Q: The target is thioredoxin, from the Terrabacteria group; the sequence used may be one domain of the protein.
Target sequence: MEKEISSYEEFKEEIKEGTVLVDFYAIWCGPCQMLSPIIEEIANEHPEIKVLRVNTDKVQEAAAAYNIYSIPTLLYFKDGNLVDQSVGYRPKNSILAFLKIK
The binder is a nanobody, and this is where it starts.
Starting binder sequence: QVQLVESGGGLVQAGGSLRLSCAASGSISGIYVMGWYRQAPGKQREVVATSINGGIKEYADSVKGRFTISRDNDKNTVDLQMNNLKPEDTADYYCRAYRLVNGDLFVAYWGQGTQVTVSS

The predicted pose of the binder on its target:
Amino acid sequence: MEKEISSYEEFKEEIKEGTVLVDFYAIWCGPCQMLSPIIEEIANEHPEIKVLRVNTDKVQEAAAAYNIYSIPTLLYFKDGNLVDQSVGYRPKNSILAFLKIK
Amino acid sequence: QVQLVESGGGLVQAGGSLRLSCAASGSISGIYVMGWYRQAPGKQREVVATSINGGIKEYADSVKGRFTISRDNDKNTVDLQMNNLKPEDTADYYCRAYRLVNGDLFVAYWGQGTQVTVSS
């Protein structure tokens, strides 16, 4: 279940609780486009993970708040705490390892 | 290690024109995307125009037909020609560049900004 974030205030509310994966991207970004279907697949298979999409061209404040200097970048939160970060395109099995999923 | 320097901002009356320029220096090989963003007081920063390698240009709906982005790869500059300026175009304008690294990620750089004020 993916959600497109439209503001920094919405971003802050959505990361407060649970297990949250955030995908920072831009529409023109080829590696981001390759990653997007992989993230969607994981979201469908693991409904316990809240998946957020942040367009860095539209919600720059969220990217600035977490020092996102490159895209694609994945942030992984648990109960409001940033647990880990992944930078650049990765195949599905690498992303599952990043999320600690067999 | 990419430095971006904007110029050309200033005060202009409504209906007037300005040309902004942004020069890139440093580790500039692999700069694939350059663009202009703006931030008006009390608003979130928004994309204005983007120049993508291969000649693709994209514009925010609010500036189409009035603004033109152009890029000079020999000088490593990107310019924004702003015509028929309106008071709502008043903002800090920022140059942004993305450098493609190893084919798998884009690294972003920002300029310091240049102020544009359009008086009514």
The binding changes discussed here, like the structures behind them, are what a computational model predicts, not what anyone has observed. The first step is a substitution in the binder's CDR3, Arg96 to Tyr, counting residues straight along the chain. What does it do?

A: It is predicted to be neutral, so the running best keeps Arg96. In the starting design, Arg96 hydrogen-bonds to the target's Gln60. Tyr96 loses that bond and makes only slight contact with the target's Asp57. Elsewhere, the binder's Tyr37 gives up its hydrogen bond to Asp57, while its Trp110 gains packing on the target's Tyr69. These gains and losses may roughly offset one another, which would suggest that the charge of Arg96 is not essential here.

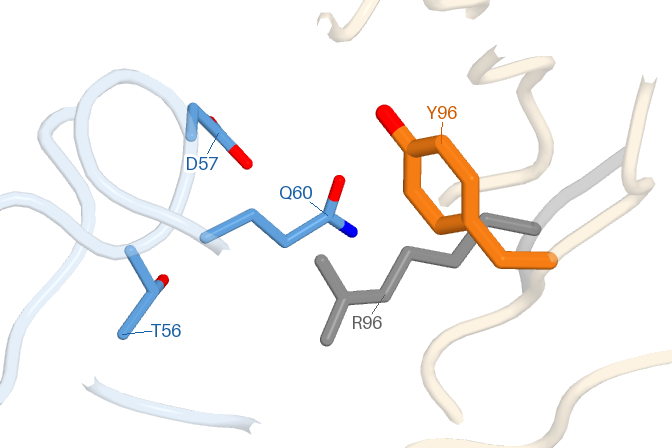
Arg96 to Tyr, with the old side chain in gray, the new one in orange and the target's Thr56, Asp57 and Gln60 in blue. These views use one predicted model apiece and draw its polar contacts as dashes; the text counts only contacts that most of the models share.

Q: The next step is also in CDR3: Tyr98 to Lys. In the running best, Tyr98 packs on two target residues, Trp28 and Ile71. Does a long, charged side chain serve there?

A: By the model, the design becomes far less likely to bind, and Tyr98 stays. The model cannot place the Lys98 variant on the target with any confidence, so there are no new contacts to read. A likely reason is that lysine swaps an aromatic ring for a flexible chain with a positive charge, a poor match for the greasy surfaces of Trp28 and Ile71.

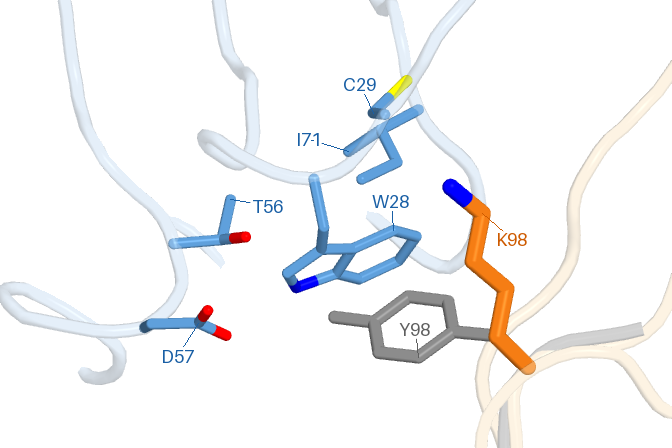
Tyr98 to Lys, with the variant laid onto the earlier design's pose, near the target's Trp28, Cys29, Thr56, Asp57 and Ile71.

Q: What if the same position stays hydrophobic but loses its ring: Tyr98 to Leu?

A: This is predicted to be strongly deleterious too, and the running best is unchanged. Again the model finds no reliable placement, so the contacts of Leu98 cannot be compared with those of Tyr98. Leucine carries no charge, so charge cannot be the whole story at this position. The inference is that Trp28 and Ile71 call for a broad aromatic surface, which leucine lacks.

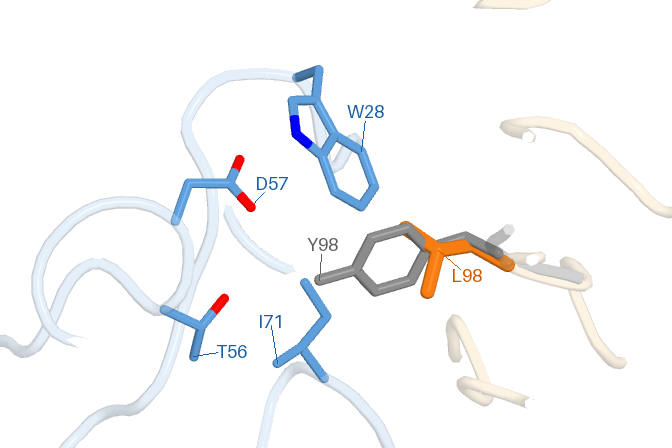
Tyr98 to Leu, shown with the target's Trp28, Thr56, Asp57 and Ile71.

Q: Further along CDR3, Phe106 packs on the target's Trp28, Cys29 and Pro31, and its backbone hydrogen-bonds with the backbone of Ile71. The step is Phe106 to Tyr, which adds a hydroxyl to the ring. How does it fare?

A: Predicted affinity increases, and Tyr106 is carried forward. The new residue keeps every contact the old one made: the packing on Trp28, Cys29 and Pro31, and the backbone bond with Ile71. Around it, the binder's Leu100 gains packing on Pro31, while Tyr98 loses its packing on Ile71 and keeps Trp28. No new hydrogen bond appears for the hydroxyl, so the contacts do not really explain the gain. They show only that the more polar ring is accommodated.

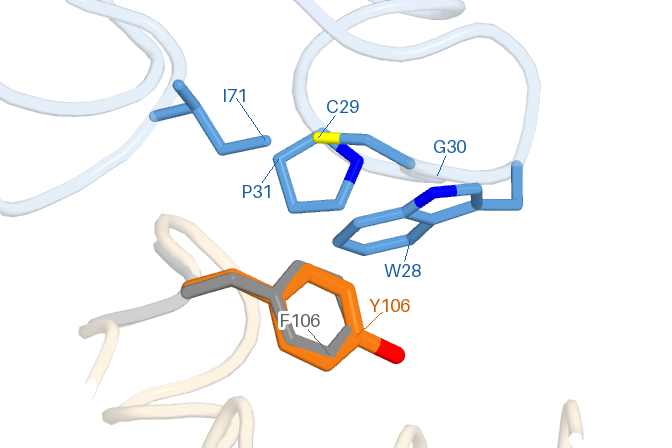
Phe106 to Tyr, beside the target's Trp28, Cys29, Gly30, Pro31 and Ile71.

Q: Now the ring at that position is removed altogether, leaving a small polar side chain: Tyr106 to Ser. What follows?

A: The substitution is predicted to be highly deleterious, so Tyr106 remains. Ser106 keeps the backbone hydrogen bond with Ile71, but all the side-chain packing on Trp28, Cys29 and Pro31 disappears. The binder's Tyr32 picks up packing on Trp28 and its Leu105 on the target's Val87, yet the prediction still falls sharply. Serine is probably too small to cover the surface that the ring covered, and the backbone bond alone does not make up for it.

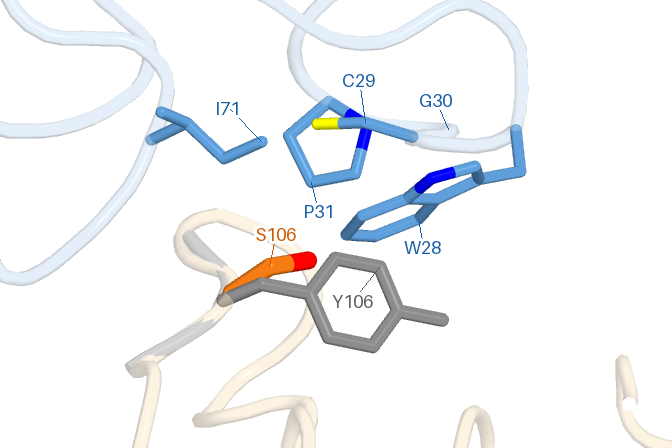
Tyr106 to Ser, with the target's Trp28, Cys29, Gly30, Pro31 and Ile71.

Q: The next step makes two substitutions at once in neighboring CDR3 residues: Tyr106 to His and Val107 to Thr. Histidine is still a ring, and threonine adds a hydroxyl where valine only grazes the target's Tyr69 and Ser70. Is the pair beneficial?

A: No, the pair is much less likely to bind, by the model, and neither substitution is kept. His106 still packs on Trp28 and Cys29 and keeps the backbone bond with Ile71, but it loses Pro31. Thr107 gains a hydrogen bond to Ser70, and the binder's Tyr98 regains packing on Ile71. One possible reason for the drop is that histidine's smaller, more polar ring covers less of this surface. Since the two changes came together, though, the blame cannot be divided between them.

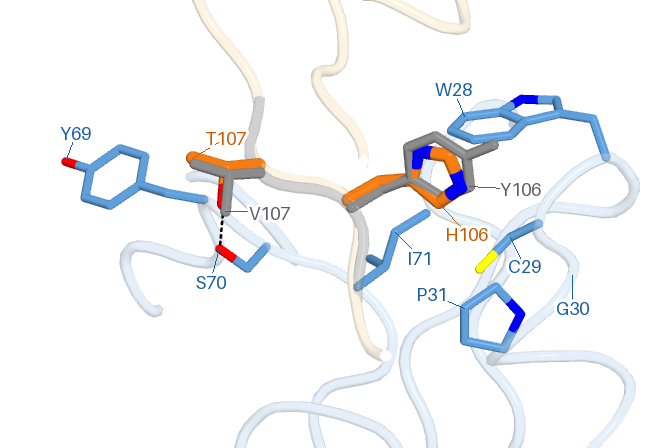
Tyr106 to His with Val107 to Thr, near the target's Trp28, Cys29, Gly30, Pro31, Tyr69, Ser70 and Ile71.

Q: Moving to CDR1, Val33 packs on the target's Trp28. The substitution is Val33 to Tyr. Does a larger aromatic side chain improve on valine?

A: It is predicted to be deleterious by a wide margin, and Val33 stays. Tyr33 still packs on Trp28, and the binder's Tyr98 gains Ile71, but the framework residue Val47 loses its packing on Asp57. The contact with Trp28 survives, so its loss cannot be the cause. Size is a plausible one: tyrosine is much bulkier than valine and may crowd its surroundings.

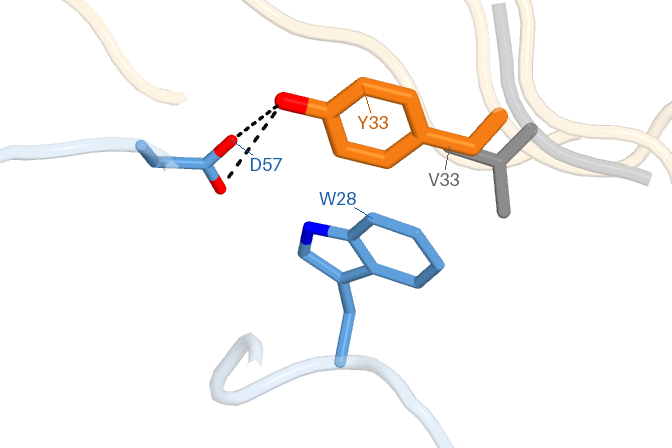
Val33 to Tyr, with the target's Trp28 and Asp57.

Q: Back in CDR3, Leu105 lies near the target's Pro31, Ser70, Ile71, Pro72, Val87 and Gly88, touching each only lightly. The step is Leu105 to Gly, which removes the side chain. How much does that matter?

A: A great deal, in the model's view: predicted affinity decreases sharply, and Leu105 is retained. Gly105 keeps faint contact with Pro31, Ile71 and Pro72 but no longer reaches Ser70, Val87 or Gly88. The binder's Leu100 also loses its packing on Pro31, while Tyr98 gains Ile71. The likely reason is lost hydrophobic surface, since many light contacts can add up. Glycine also makes a loop more flexible, so the side chain may not be the only factor.

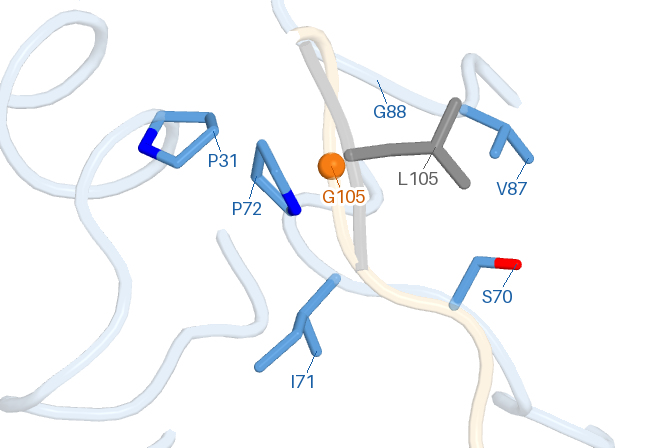
Leu105 to Gly, among the target's Pro31, Ser70, Ile71, Pro72, Val87 and Gly88.

Q: Position 33 again, this time with a smaller side chain: Val33 to Ala. What is the outcome?

A: The model rates it far less likely to bind, and Val33 stays in the running best. Ala33 still packs on Trp28, but the neighborhood shifts. In the binder, Arg96 trades its hydrogen bond to Gln60 for a salt bridge with Asp57, Tyr98 gains a hydrogen bond to the target's Thr56, and Tyr32 gains packing on Trp28. Against that, Leu100 loses Pro31, and Asp104 loses its backbone bond with the target's Tyr89. Alanine may simply be too small to fill valine's place.

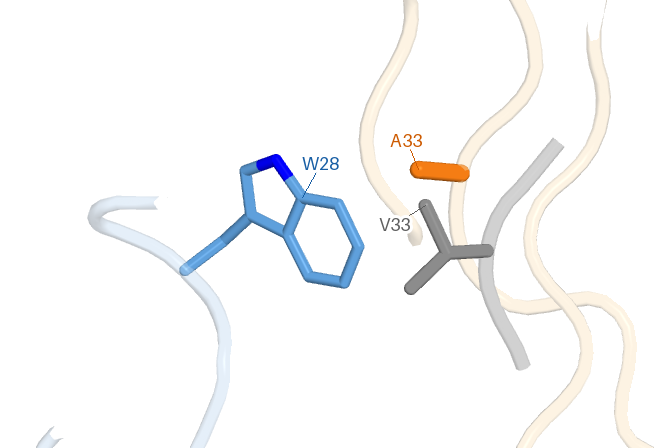
Val33 to Ala, facing the target's Trp28.

Q: Asp104, in CDR3, meets the target only through a backbone hydrogen bond with the backbone of Tyr89. The substitution is Asp104 to Phe, a charged side chain replaced by an aromatic one. Does it help?

A: The predicted effect is neutral, so Asp104 stays for now. Phe104 keeps the backbone bond and adds packing on Tyr89, and the binder's Tyr98 gains Ile71. Those look like improvements, yet the prediction does not move, and the contacts do not say why. What can be inferred is that the negative charge of Asp104 is not needed here.

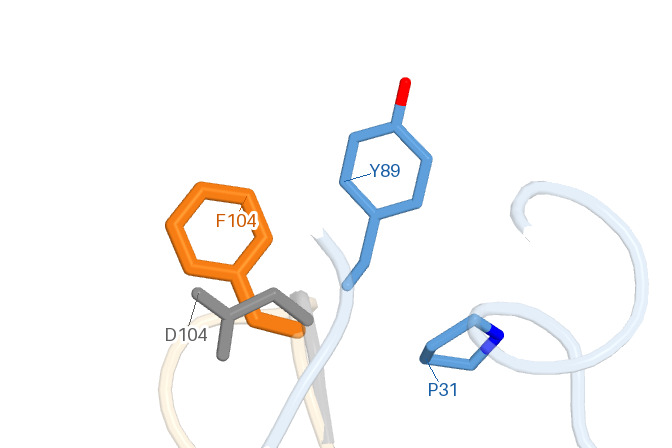
Asp104 to Phe, with the target's Pro31 and Tyr89.

Q: This step pairs Val33 to Asn in CDR1 with Tyr98 to Phe in CDR3. One makes position 33 polar; the other keeps the ring at 98 but drops its hydroxyl. How does the pair do?

A: Together they are predicted to be severely deleterious, and neither is carried forward. Asn33 still packs on Trp28, and Phe98 packs on both Trp28 and Ile71. The binder's Arg96 exchanges its bond to Gln60 for a salt bridge with Asp57, Gln44 loses a hydrogen bond to the target's Glu61, and Val47 loses Asp57. Polar asparagine may suit the face of Trp28 less well than valine, but the share owed to each substitution remains unknown.

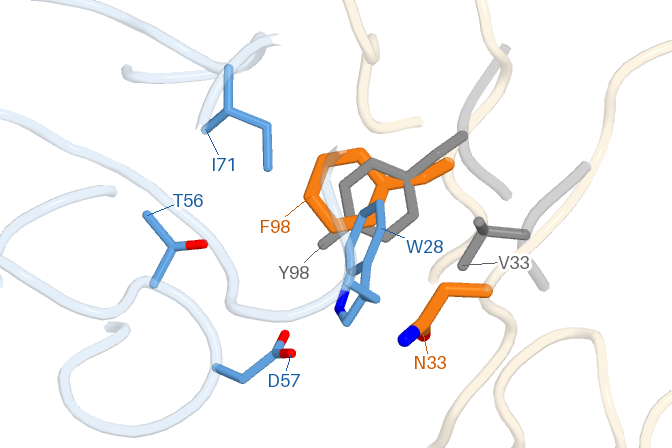
Val33 to Asn with Tyr98 to Phe, near the target's Trp28, Thr56, Asp57 and Ile71.

Q: In CDR2, Ile52 also packs on Trp28. The step is Ile52 to Val, a trim of one carbon. Does the model notice?

A: Hardly: the substitution is predicted to be neutral, and Ile52 is kept. Val52 packs on Trp28 just as isoleucine does, and no other contact changes. The two side chains are both branched and hydrophobic, which probably explains why they are interchangeable here.

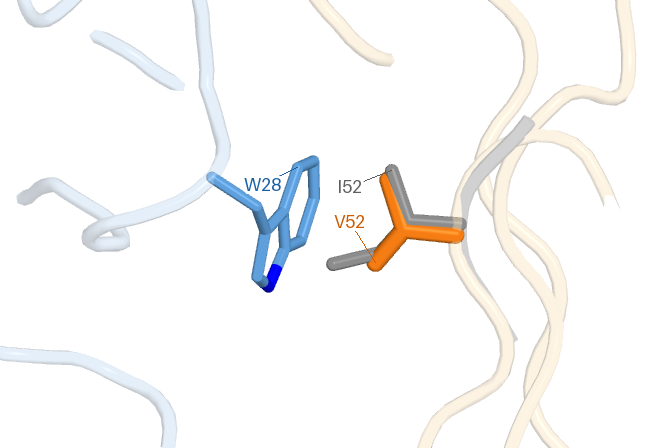
Ile52 to Val, against the target's Trp28.

Q: Near the end of CDR3, Ala108 makes a backbone hydrogen bond with the backbone of the target's Tyr69, while its side chain adds nothing. The substitution is Ala108 to Ser. What changes?

A: The design is more likely to bind, by the model, and Ser108 joins the running best. The backbone bond with Tyr69 is kept, and the serine side chain adds a second hydrogen bond, also to the backbone of Tyr69. That extra bond, gained with very little added bulk, is the probable reason for the improvement.

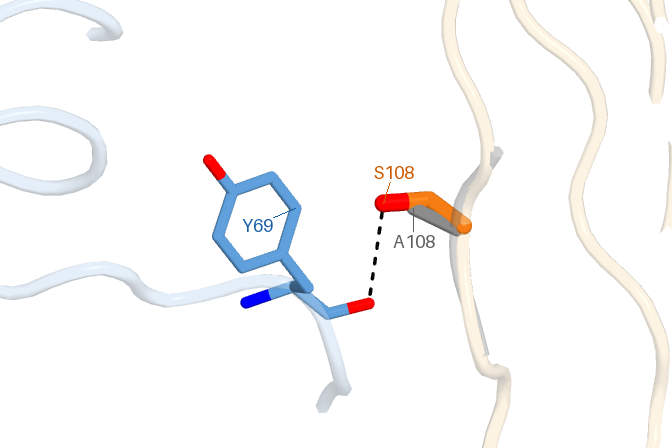
Ala108 to Ser, beside the target's Tyr69.

Q: Two CDR3 substitutions come together next: Tyr98 to Trp and Asp104 to Leu. One enlarges an aromatic side chain; the other replaces a charge with a hydrophobic group. How is the pair rated?

A: Predicted affinity increases, and both substitutions are carried forward. Tyr98 was packing on Trp28 alone, whereas Trp98 packs on Trp28 and Ile71. Leu104 keeps the backbone bond with Tyr89 and adds side-chain packing on it. More hydrophobic contact at both places is a reasonable explanation, but nothing here separates the contribution of one from that of the other.

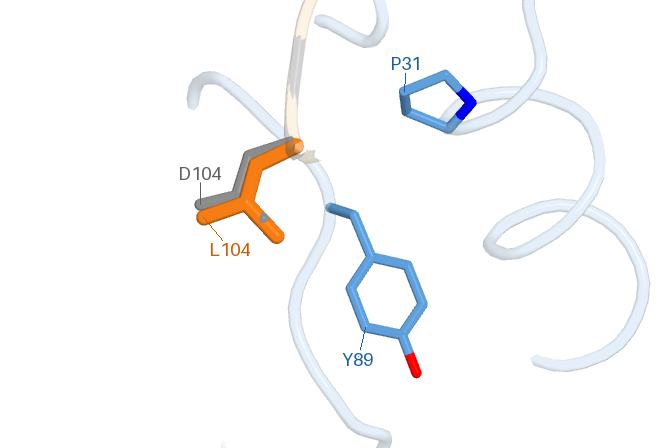
The Asp104 to Leu part of the step, with the target's Pro31 and Tyr89.

Q: The new running best is now tested with Leu105 to Gly and Ser108 to Gln together. Glutamine is longer than serine but still polar. What does the model say?

A: It predicts a strongly deleterious effect, and both positions stay as they were. Gly105 again loses touch with Ser70, Val87 and Gly88, and Leu100 again loses Pro31. Gln108 keeps the backbone bond with Tyr69 and packs on that residue, but its side chain now hydrogen-bonds to the backbone of Ile68 instead of Tyr69. The binder's Arg96 gains a salt bridge with Asp57, and Trp98 gains packing on Ser70. The glycine is a likely culprit, having been just as damaging alone; the effect of glutamine cannot be isolated.

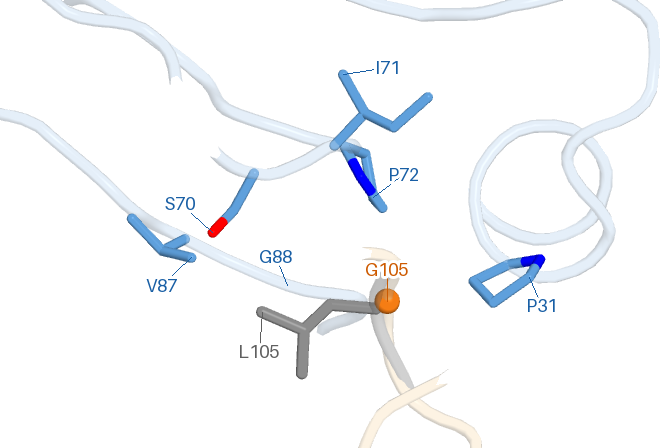
The Leu105 to Gly part of the step, among the target's Pro31, Ser70, Ile71, Pro72, Val87 and Gly88.

Q: Another neighboring pair: Val107 to Ile and Ser108 to Arg. Is a large, positively charged residue at 108 any better?

A: The pair is predicted to be deleterious, though less drastically than the step before, and the running best stands. Ile107 grazes Tyr69 and Ser70 much as valine did. Arg108 keeps the backbone bond with Tyr69 and packs on it, but the side-chain hydrogen bond that serine made is gone. Elsewhere in the binder, Arg96 gains a salt bridge with Asp57, Tyr37 packs on Gln60 and Trp98 packs on Ser70. Losing serine's compact bond may be what costs the design, though the two changes were not tried apart.

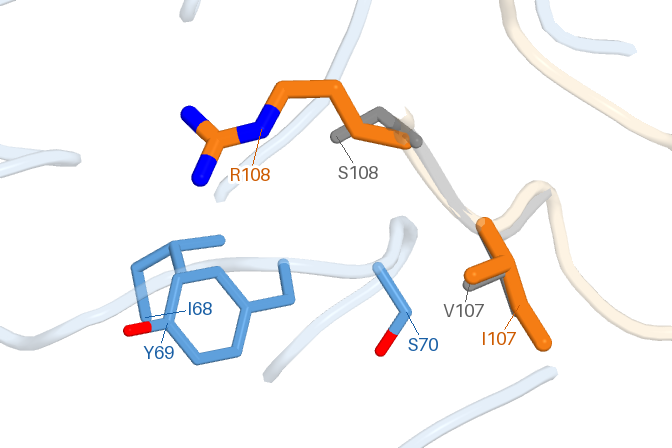
Val107 to Ile with Ser108 to Arg, near the target's Ile68, Tyr69 and Ser70.

Q: Then position 104 is stripped of its side chain: Leu104 to Gly. What happens?

A: The design is less likely to bind, by the model, and Leu104 is kept. Gly104 loses both the packing on Tyr89 and the backbone hydrogen bond with it, leaving only light contact with Pro31, Pro72 and Tyr89. Leu100 loses Pro31 as well. Trp98 gains Ser70, and Leu105 gains Ser70 and Ile71, without rescuing the prediction. The missing hydrophobic side chain is the likeliest reason.

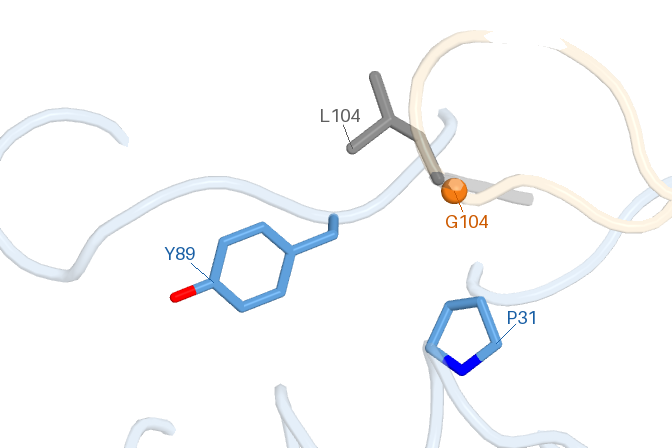
Leu104 to Gly, with the target's Pro31 and Tyr89.

Q: Which design is the overall best, then?

A: It is the running best as it now stands, which differs from the start by Phe106 to Tyr, Ala108 to Ser, Tyr98 to Trp and Asp104 to Leu. The model rates it far more likely to bind than the starting design.
Final binder sequence: QVQLVESGGGLVQAGGSLRLSCAASGSISGIYVMGWYRQAPGKQREVVATSINGGIKEYADSVKGRFTISRDNDKNTVDLQMNNLKPEDTADYYCRAWRLVNGLLYVSYWGQGTQVTVSS

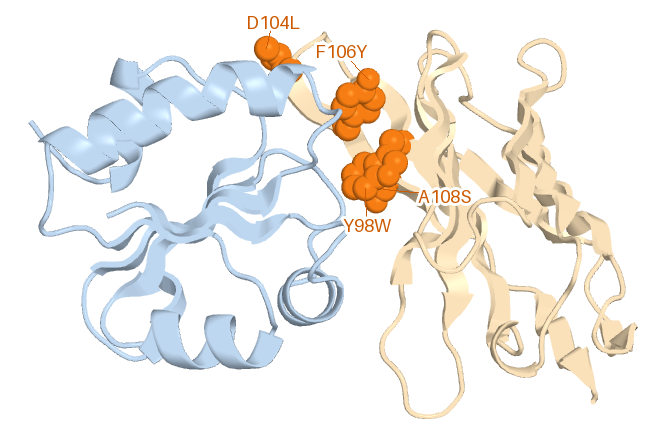
The whole final complex, with the target in pale blue, the binder in pale orange and the side chains that differ from the start as orange spheres.

Q: What does this target want from a binder?

A: The predictions favor a mostly hydrophobic CDR3 laid across the target's Trp28, Cys29, Pro31 and Ile71, with hydrogen bonds to the backbone of the loop from Tyr69 to Ile71.

Position 98 favors a large aromatic side chain. Lysine and leucine each fail there alone; tryptophan succeeds, but alongside Leu104, and phenylalanine fails only in company with Asn33. Position 106 also favors an aromatic ring, with tyrosine ahead of phenylalanine. Serine is a poor choice there, and histidine looks doubtful, having been tried only with Thr107.

Position 33 favors valine: tyrosine and alanine both cost a great deal, and asparagine did no better in its pairing. Position 105 needs its leucine, and glycine is to be avoided. At 104, a hydrophobic side chain that packs on Tyr89 seems suitable, since leucine arrived with a gain shared with Trp98 and its removal hurts, although phenylalanine in place of the original aspartate was merely neutral. Position 108 favors small, polar serine; the larger glutamine and arginine appeared only in losing pairs.

Some positions are more forgiving. Isoleucine and valine are equivalent at 52, and arginine and tyrosine at 96. Broadly, the predictions favor filling the surface around Trp28 with side chains of the right size, and they count against glycine, or a charge at position 98, where hydrophobic contact is needed.